Designing a nanobody against a Delepquintavirus tail assembly protein

The target, a tail assembly protein from Delepquintavirus: MTKLHVRHGLAVGYCVSGLRGWFKMRNLDFRDFARNGIDYEEKLEHLNDALVLPMVEEAKKEQEQQSGQ

The starting nanobody, numbered sequentially along its chain: DVQLVESGGGSVQAGGSLRLSCAASGKTLSTSDVGWFRQAPGKEREGVAAGSWEIDTKYYADSVKGRFTVSLDNAENTVYLQMNSLKPEDTALYYCAAPGDYGNNGSPLPSYAYWGQGTQVTVSS

All structures and binding outcomes here are computed predictions, not measurements.

1. Binder S32, in CDR1, grazes target S17, while L109, in CDR3, has no lasting contact. What does S32D+L109T do? Prediction: The mutant outperforms the start in silico and becomes the working design. T109 rests against target L51 and binder I55 reaches target A34, while D32 makes no consistent contact. The new packing may help, but neither substitution can be credited alone.

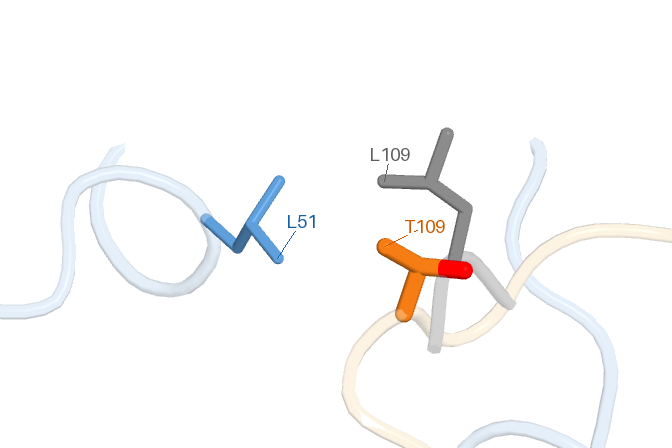
L109T beside target L51, with the old side chain gray, the new one orange and target residues blue. Only one of the repeated predictions is pictured each time, with dashes for its possible hydrogen bonds; the discussion ignores those that don't recur across predictions.

2. Binder Y59, in CDR2, lies against target L10 and A11, and Y102, in CDR3, against target S17 and G18. How does Y59F+Y102I fare? Prediction: The modelled interaction gets weaker, so the working design stays. The mutant cannot be placed reliably; losing either hydroxyl, or the ring at 102, could be responsible.

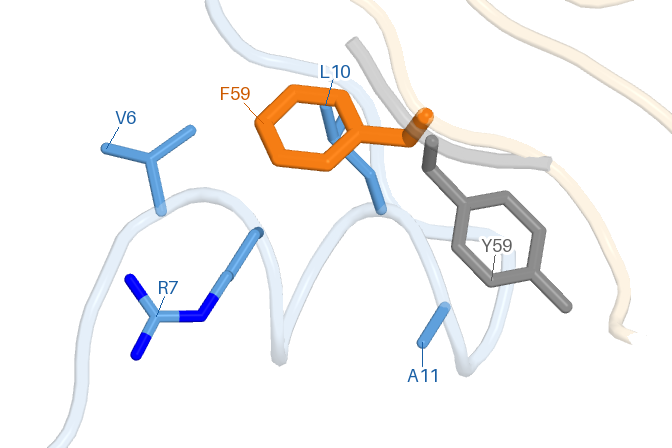
Y59F overlaid on the earlier pose, near target V6, R7, L10 and A11.

3. In CDR3, S107 brushes target W22, M25 and R26, and Y112 covers the target's loop residues Y14 and C15. What follows from S107F+Y112N? Prediction: The mutant falls far behind and is dropped. Its position is uncertain, but asparagine plausibly covers too little of the loop, and phenylalanine may crowd position 107.

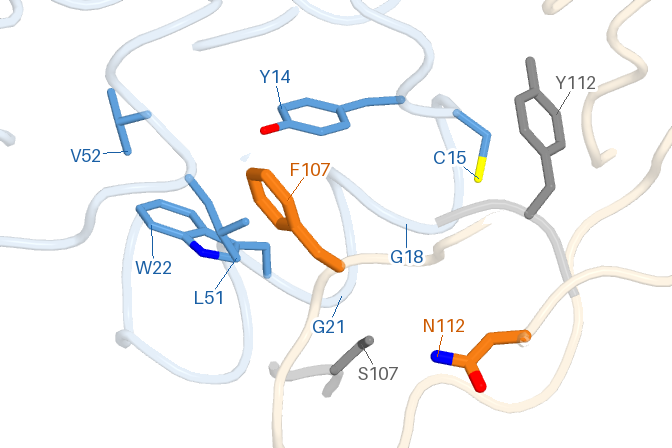
S107F+Y112N overlaid on the earlier pose, near target residues including Y14, C15 and W22.

4. Y112F removes only the hydroxyl from the binder ring touching target Y14 and C15. Does that matter? Prediction: The mutant underperforms in silico, so tyrosine stays. F112 touches target G13 and C15 but loses Y14. The hydroxyl may help position the ring, although no hydrogen bond to the target is apparent.

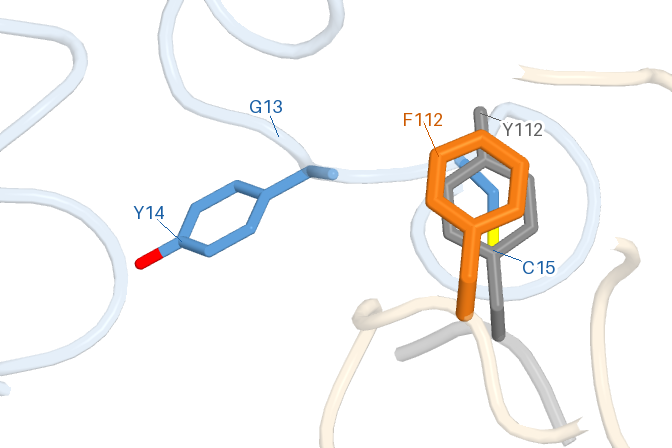
Y112F with target G13, Y14 and C15.

5. Binder Y59 contacts target L10 and A11, while G106, in CDR3, skims target M25. What about Y59F+G106Q? Prediction: The pair is predicted to impair binding and is discarded, with no dependable pose. Y59F has now featured in two setbacks, though losing glycine's flexibility could also explain this one.

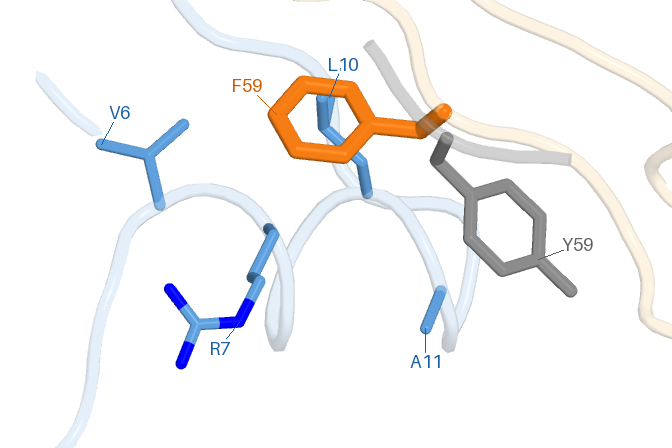
Y59F overlaid on the earlier pose, beside target V6, R7, L10 and A11.

6. Binder N105, in CDR3, has only glancing contact with target M25. How does N105S compare? Prediction: The modelled interaction is essentially unchanged, and N105 stays. Serine grazes M25 too, suggesting that the asparagine amide contributes little.

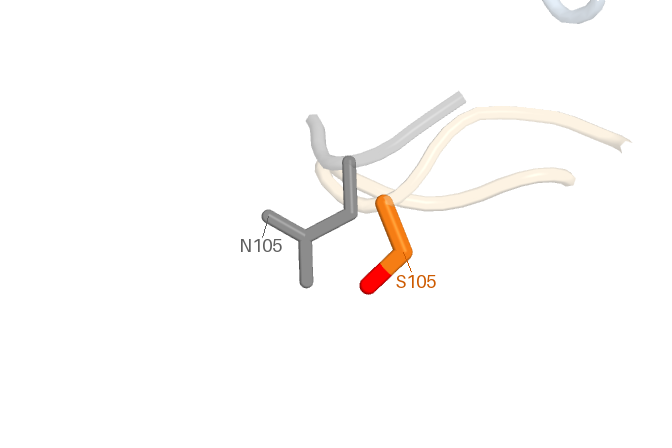
N105S, with no target residue close enough to be drawn.

7. Binder D33, in CDR1, touches target C15 and V16 and hydrogen-bonds to the V16 and S17 backbone and the S17 side chain; N105 skims target M25. What happens with D33A+N105P? Prediction: The mutant comes out behind and is set aside. No reliable pose emerges, but alanine cannot make the carboxylate's hydrogen bonds, and proline may also distort CDR3.

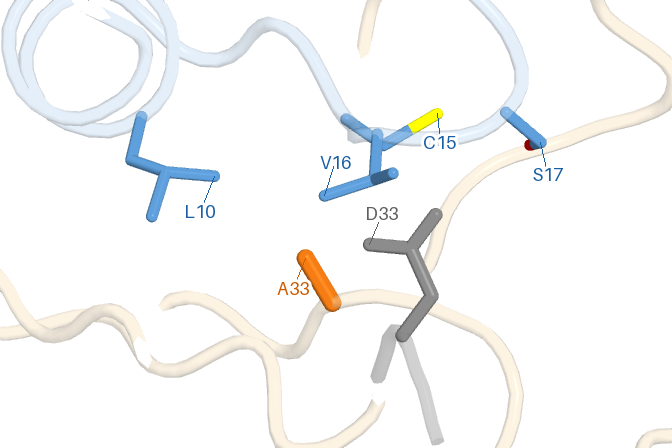
D33A with target L10, C15, V16 and S17.

8. Binder P110, in CDR3, nestles among target Y14, G18, L19 and L51, with a backbone hydrogen bond to C15. What does P110G do? Prediction: The modelled interaction weakens, so proline remains. G110 only brushes the target and loses the hydrogen bond, while binder P99 and Y102 leave target S17. Glycine probably fills too little space and loosens the loop.

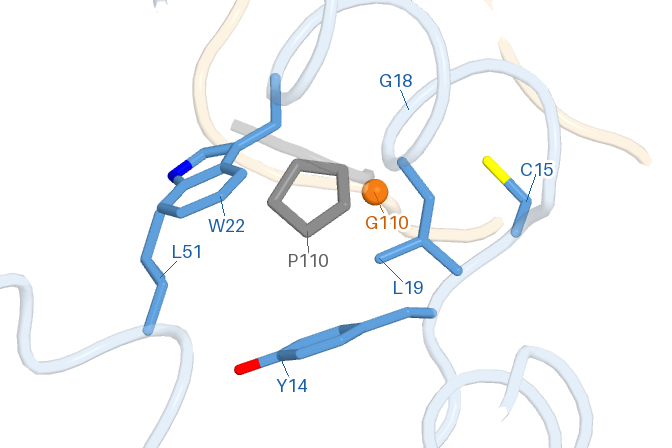
P110G with target Y14, C15, G18, L19, W22 and L51.

9. Y59I+Y102T replaces the binder rings at target L10 and A11 and at S17 and G18 with smaller, branched side chains. How does it compare? Prediction: It underperforms in silico and is not kept. With no trustworthy pose, reduced surface coverage is only a possible explanation.

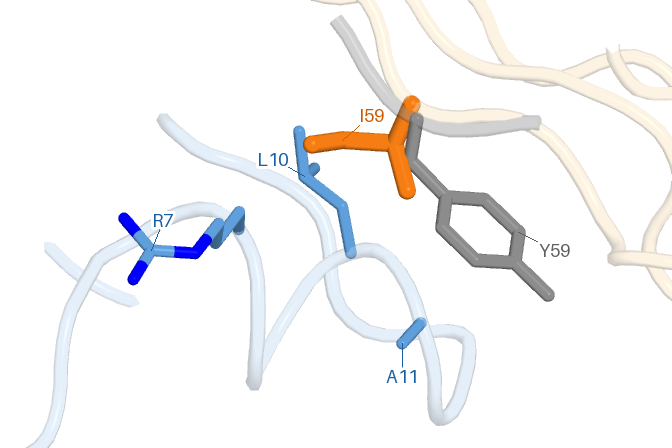
Y59I overlaid on the earlier pose, near target R7, L10 and A11.

10. In CDR3, N105 lightly touches target M25, and P108 target L51. What comes of adding aromatic rings with N105W+P108F? Prediction: Modelled binding is much weaker, and both are dropped. The mutant cannot be placed confidently; the rings may crowd the target or reshape CDR3.

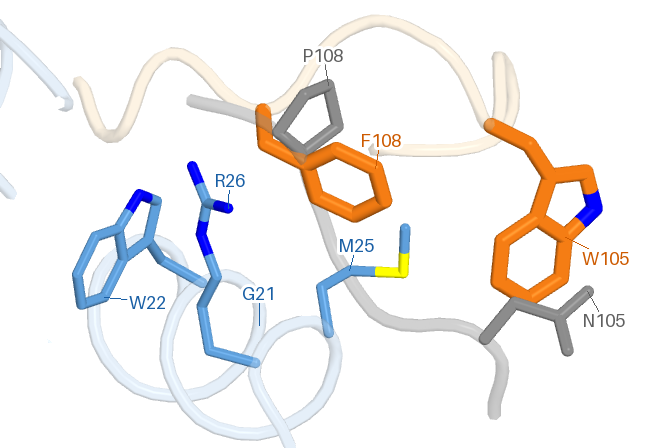
N105W+P108F with target G21, W22, M25 and R26.

11. Binder S52, in CDR2, sits against target V16. What is the effect of S52N? Prediction: It is predicted to improve binding and joins the working design. N52 still touches V16, so the local contact does not explain the gain. A subtle reseating may: binder framework residue F37 reaches target G13, P110 reaches target W22, and S107 gains a backbone hydrogen bond with target R26, although binder D33 and I55 lose some packing.

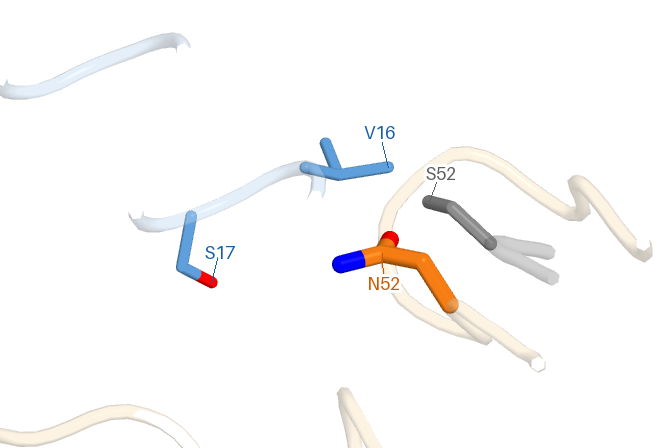
S52N with target V16 and S17.

12. In CDR2, T57 grazes target L10, and Y59 rests on target L10 and A11. How does T57V+Y59W fare? Prediction: The modelled interaction gets stronger, and both are carried forward. V57 meets target V6 and L10, W59 retains L10 and A11, and binder A50 regains L10. More nonpolar surface probably suits this hydrophobic helix face, though the two contributions cannot be separated.

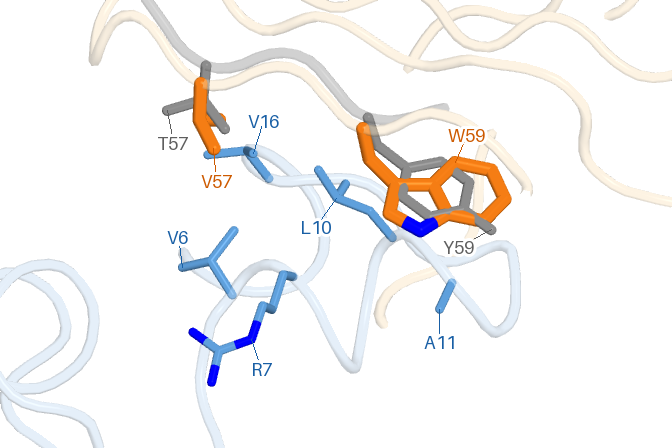
T57V+Y59W with target V6, R7, L10, A11 and V16.

13. Binder Y102 lies along target S17 and G18, and Y112 along target Y14 and C15. What does Y102M+Y112W bring? Prediction: The mutant comes out behind and is discarded. The pose shifts: M102 keeps its neighbours and adds target C15, but W112 has no stable contact, and binder F37, A50 and P99 lose packing. Tryptophan may be too large for this spot.

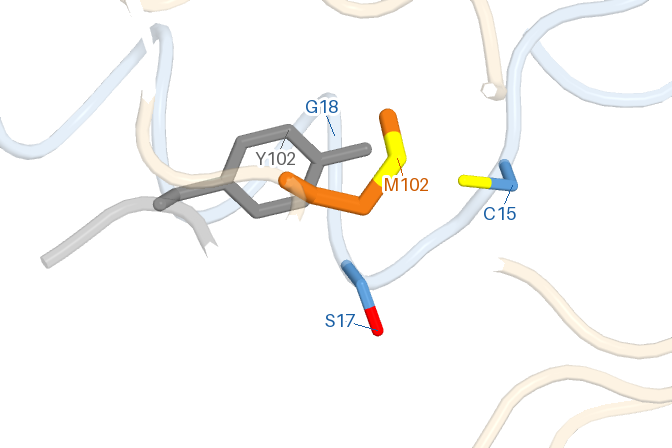
Y102M with target C15, S17 and G18.

14. Binder P108 now touches target M25, while P110 meets target Y14, G18, L19 and W22 and hydrogen-bonds to the C15 backbone. What happens with P108S+P110A? Prediction: The mutant outperforms the working design in silico and replaces it. S108 keeps M25, and A110 keeps everything but W22. Binder Y112 gains target G13, while S107 loses its bond to target R26 and T109 leaves target L51. Removing two prolines may let CDR3 settle, with alanine supplying the packing and restraint that glycine lacked.

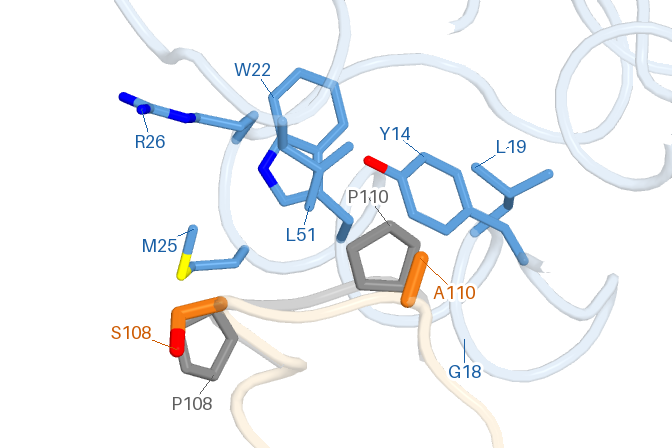
P108S+P110A with target residues including Y14, G18, L19 and M25.

15. Binder N105 skims target M25, and Y112 spans target G13, Y14 and C15. How does N105P+Y112L do? Prediction: It underperforms by a wide margin and is dropped, with no dependable pose. Leucine may be a poor substitute for a flat ring, though N105P also featured in an earlier setback.

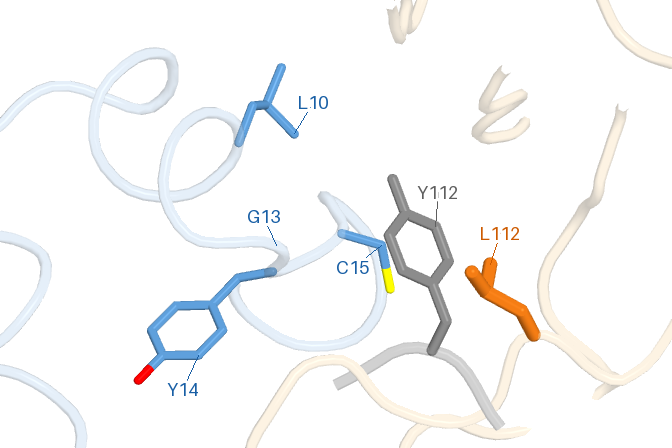
Y112L with target L10, G13, Y14 and C15.

16. Binder S107 now lies against target G21, their backbones hydrogen-bonded. What does S107Y change? Prediction: It is predicted to impair binding, so serine stays. Y107 loses G21 and merely grazes target W22 and M25. Binder N104 also loses its hydrogen bond with target K24, and S108 leaves M25, suggesting that the ring pushes this stretch away.

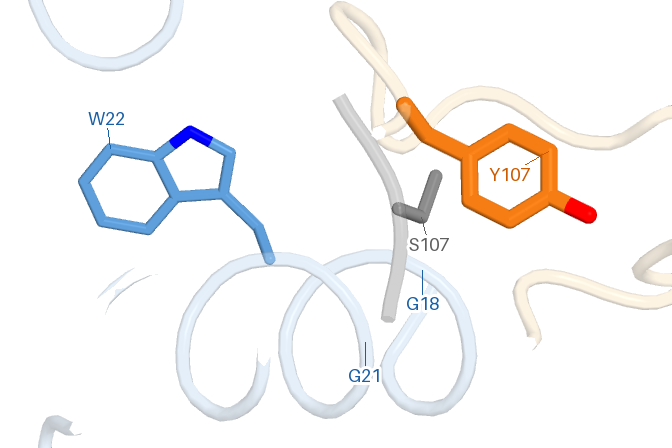
S107Y with target G18, G21 and W22.

17. Binder N52 contacts target V16, and Y112 the target loop from G13 to C15. What follows from N52S+Y112V? Prediction: The modelled interaction becomes far weaker, and neither is kept. The pose is uncertain, but undoing a favorable substitution and removing the ring probably both contribute.

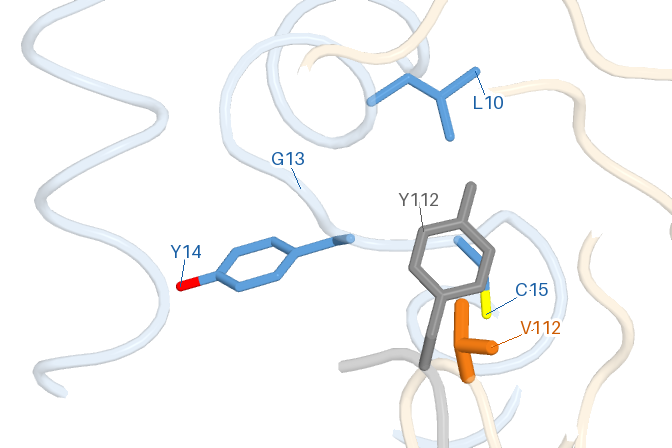
Y112V with target L10, G13, Y14 and C15.

18. Binder N104, in CDR3, shares a hydrogen bond with target K24 through backbone atoms. Does the negative charge of N104E make a difference? Prediction: The mutant comes out about level, and N104 stays. E104 retains the hydrogen bond but forms no salt bridge, so the added charge appears to offer little.

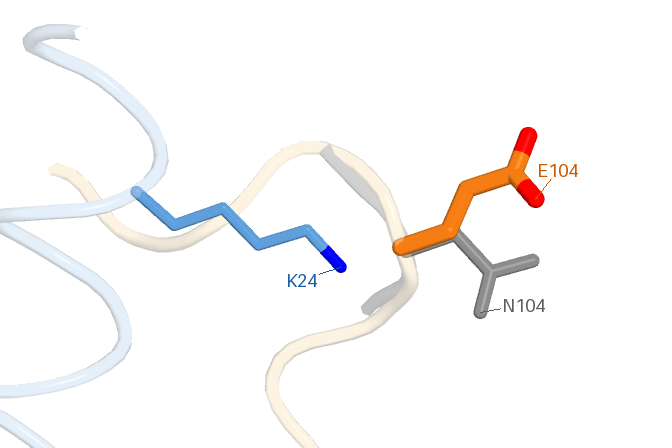
N104E with target K24.

The best design overall is mutant 14, which carries S32D+S52N+T57V+Y59W+P108S+L109T+P110A. It has a confidently modelled interface and comes out far ahead of the start in the prediction.

Its sequence: DVQLVESGGGSVQAGGSLRLSCAASGKTLSTDDVGWFRQAPGKEREGVAAGNWEIDVKWYADSVKGRFTVSLDNAENTVYLQMNSLKPEDTALYYCAAPGDYGNNGSSTASYAYWGQGTQVTVSS

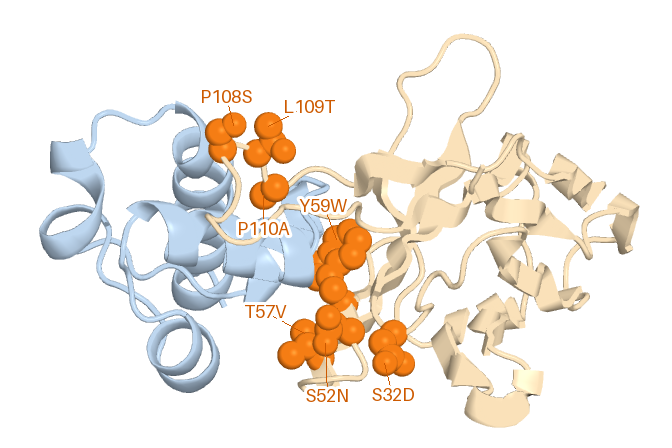
The whole final complex, with the target pale blue, the binder pale orange and side chains that differ from the start as orange spheres.

What does this target want? The predictions favor nonpolar cover for its helix face at L10 and A11, supplied by binder A50 and W59, with valine at 57. Around target V16 and S17, they favor asparagine at binder position 52 and retain D33's hydrogen bonds, with Y102 over target S17 and G18. Binder E54 forms a salt bridge with target R20, though its importance is untested.

Along the target's G13 to C15 loop, the predictions favor tyrosine at binder position 112, where even phenylalanine falls short. Position 110 appears to need a compact side chain, alanine or proline, that preserves the backbone hydrogen bond to target C15. Small serines suit binder 107 and 108, beside target G21 and M25, while 104 and 105 tolerate the polar swaps tried.

The predictions argue against glycine at binder 110, a bulky ring at 107 and replacing Y112. Removing D33, shrinking Y59 or Y102, and placing proline at 105 or aromatic rings at 105 and 108 also look unfavorable, though that evidence comes only from paired substitutions.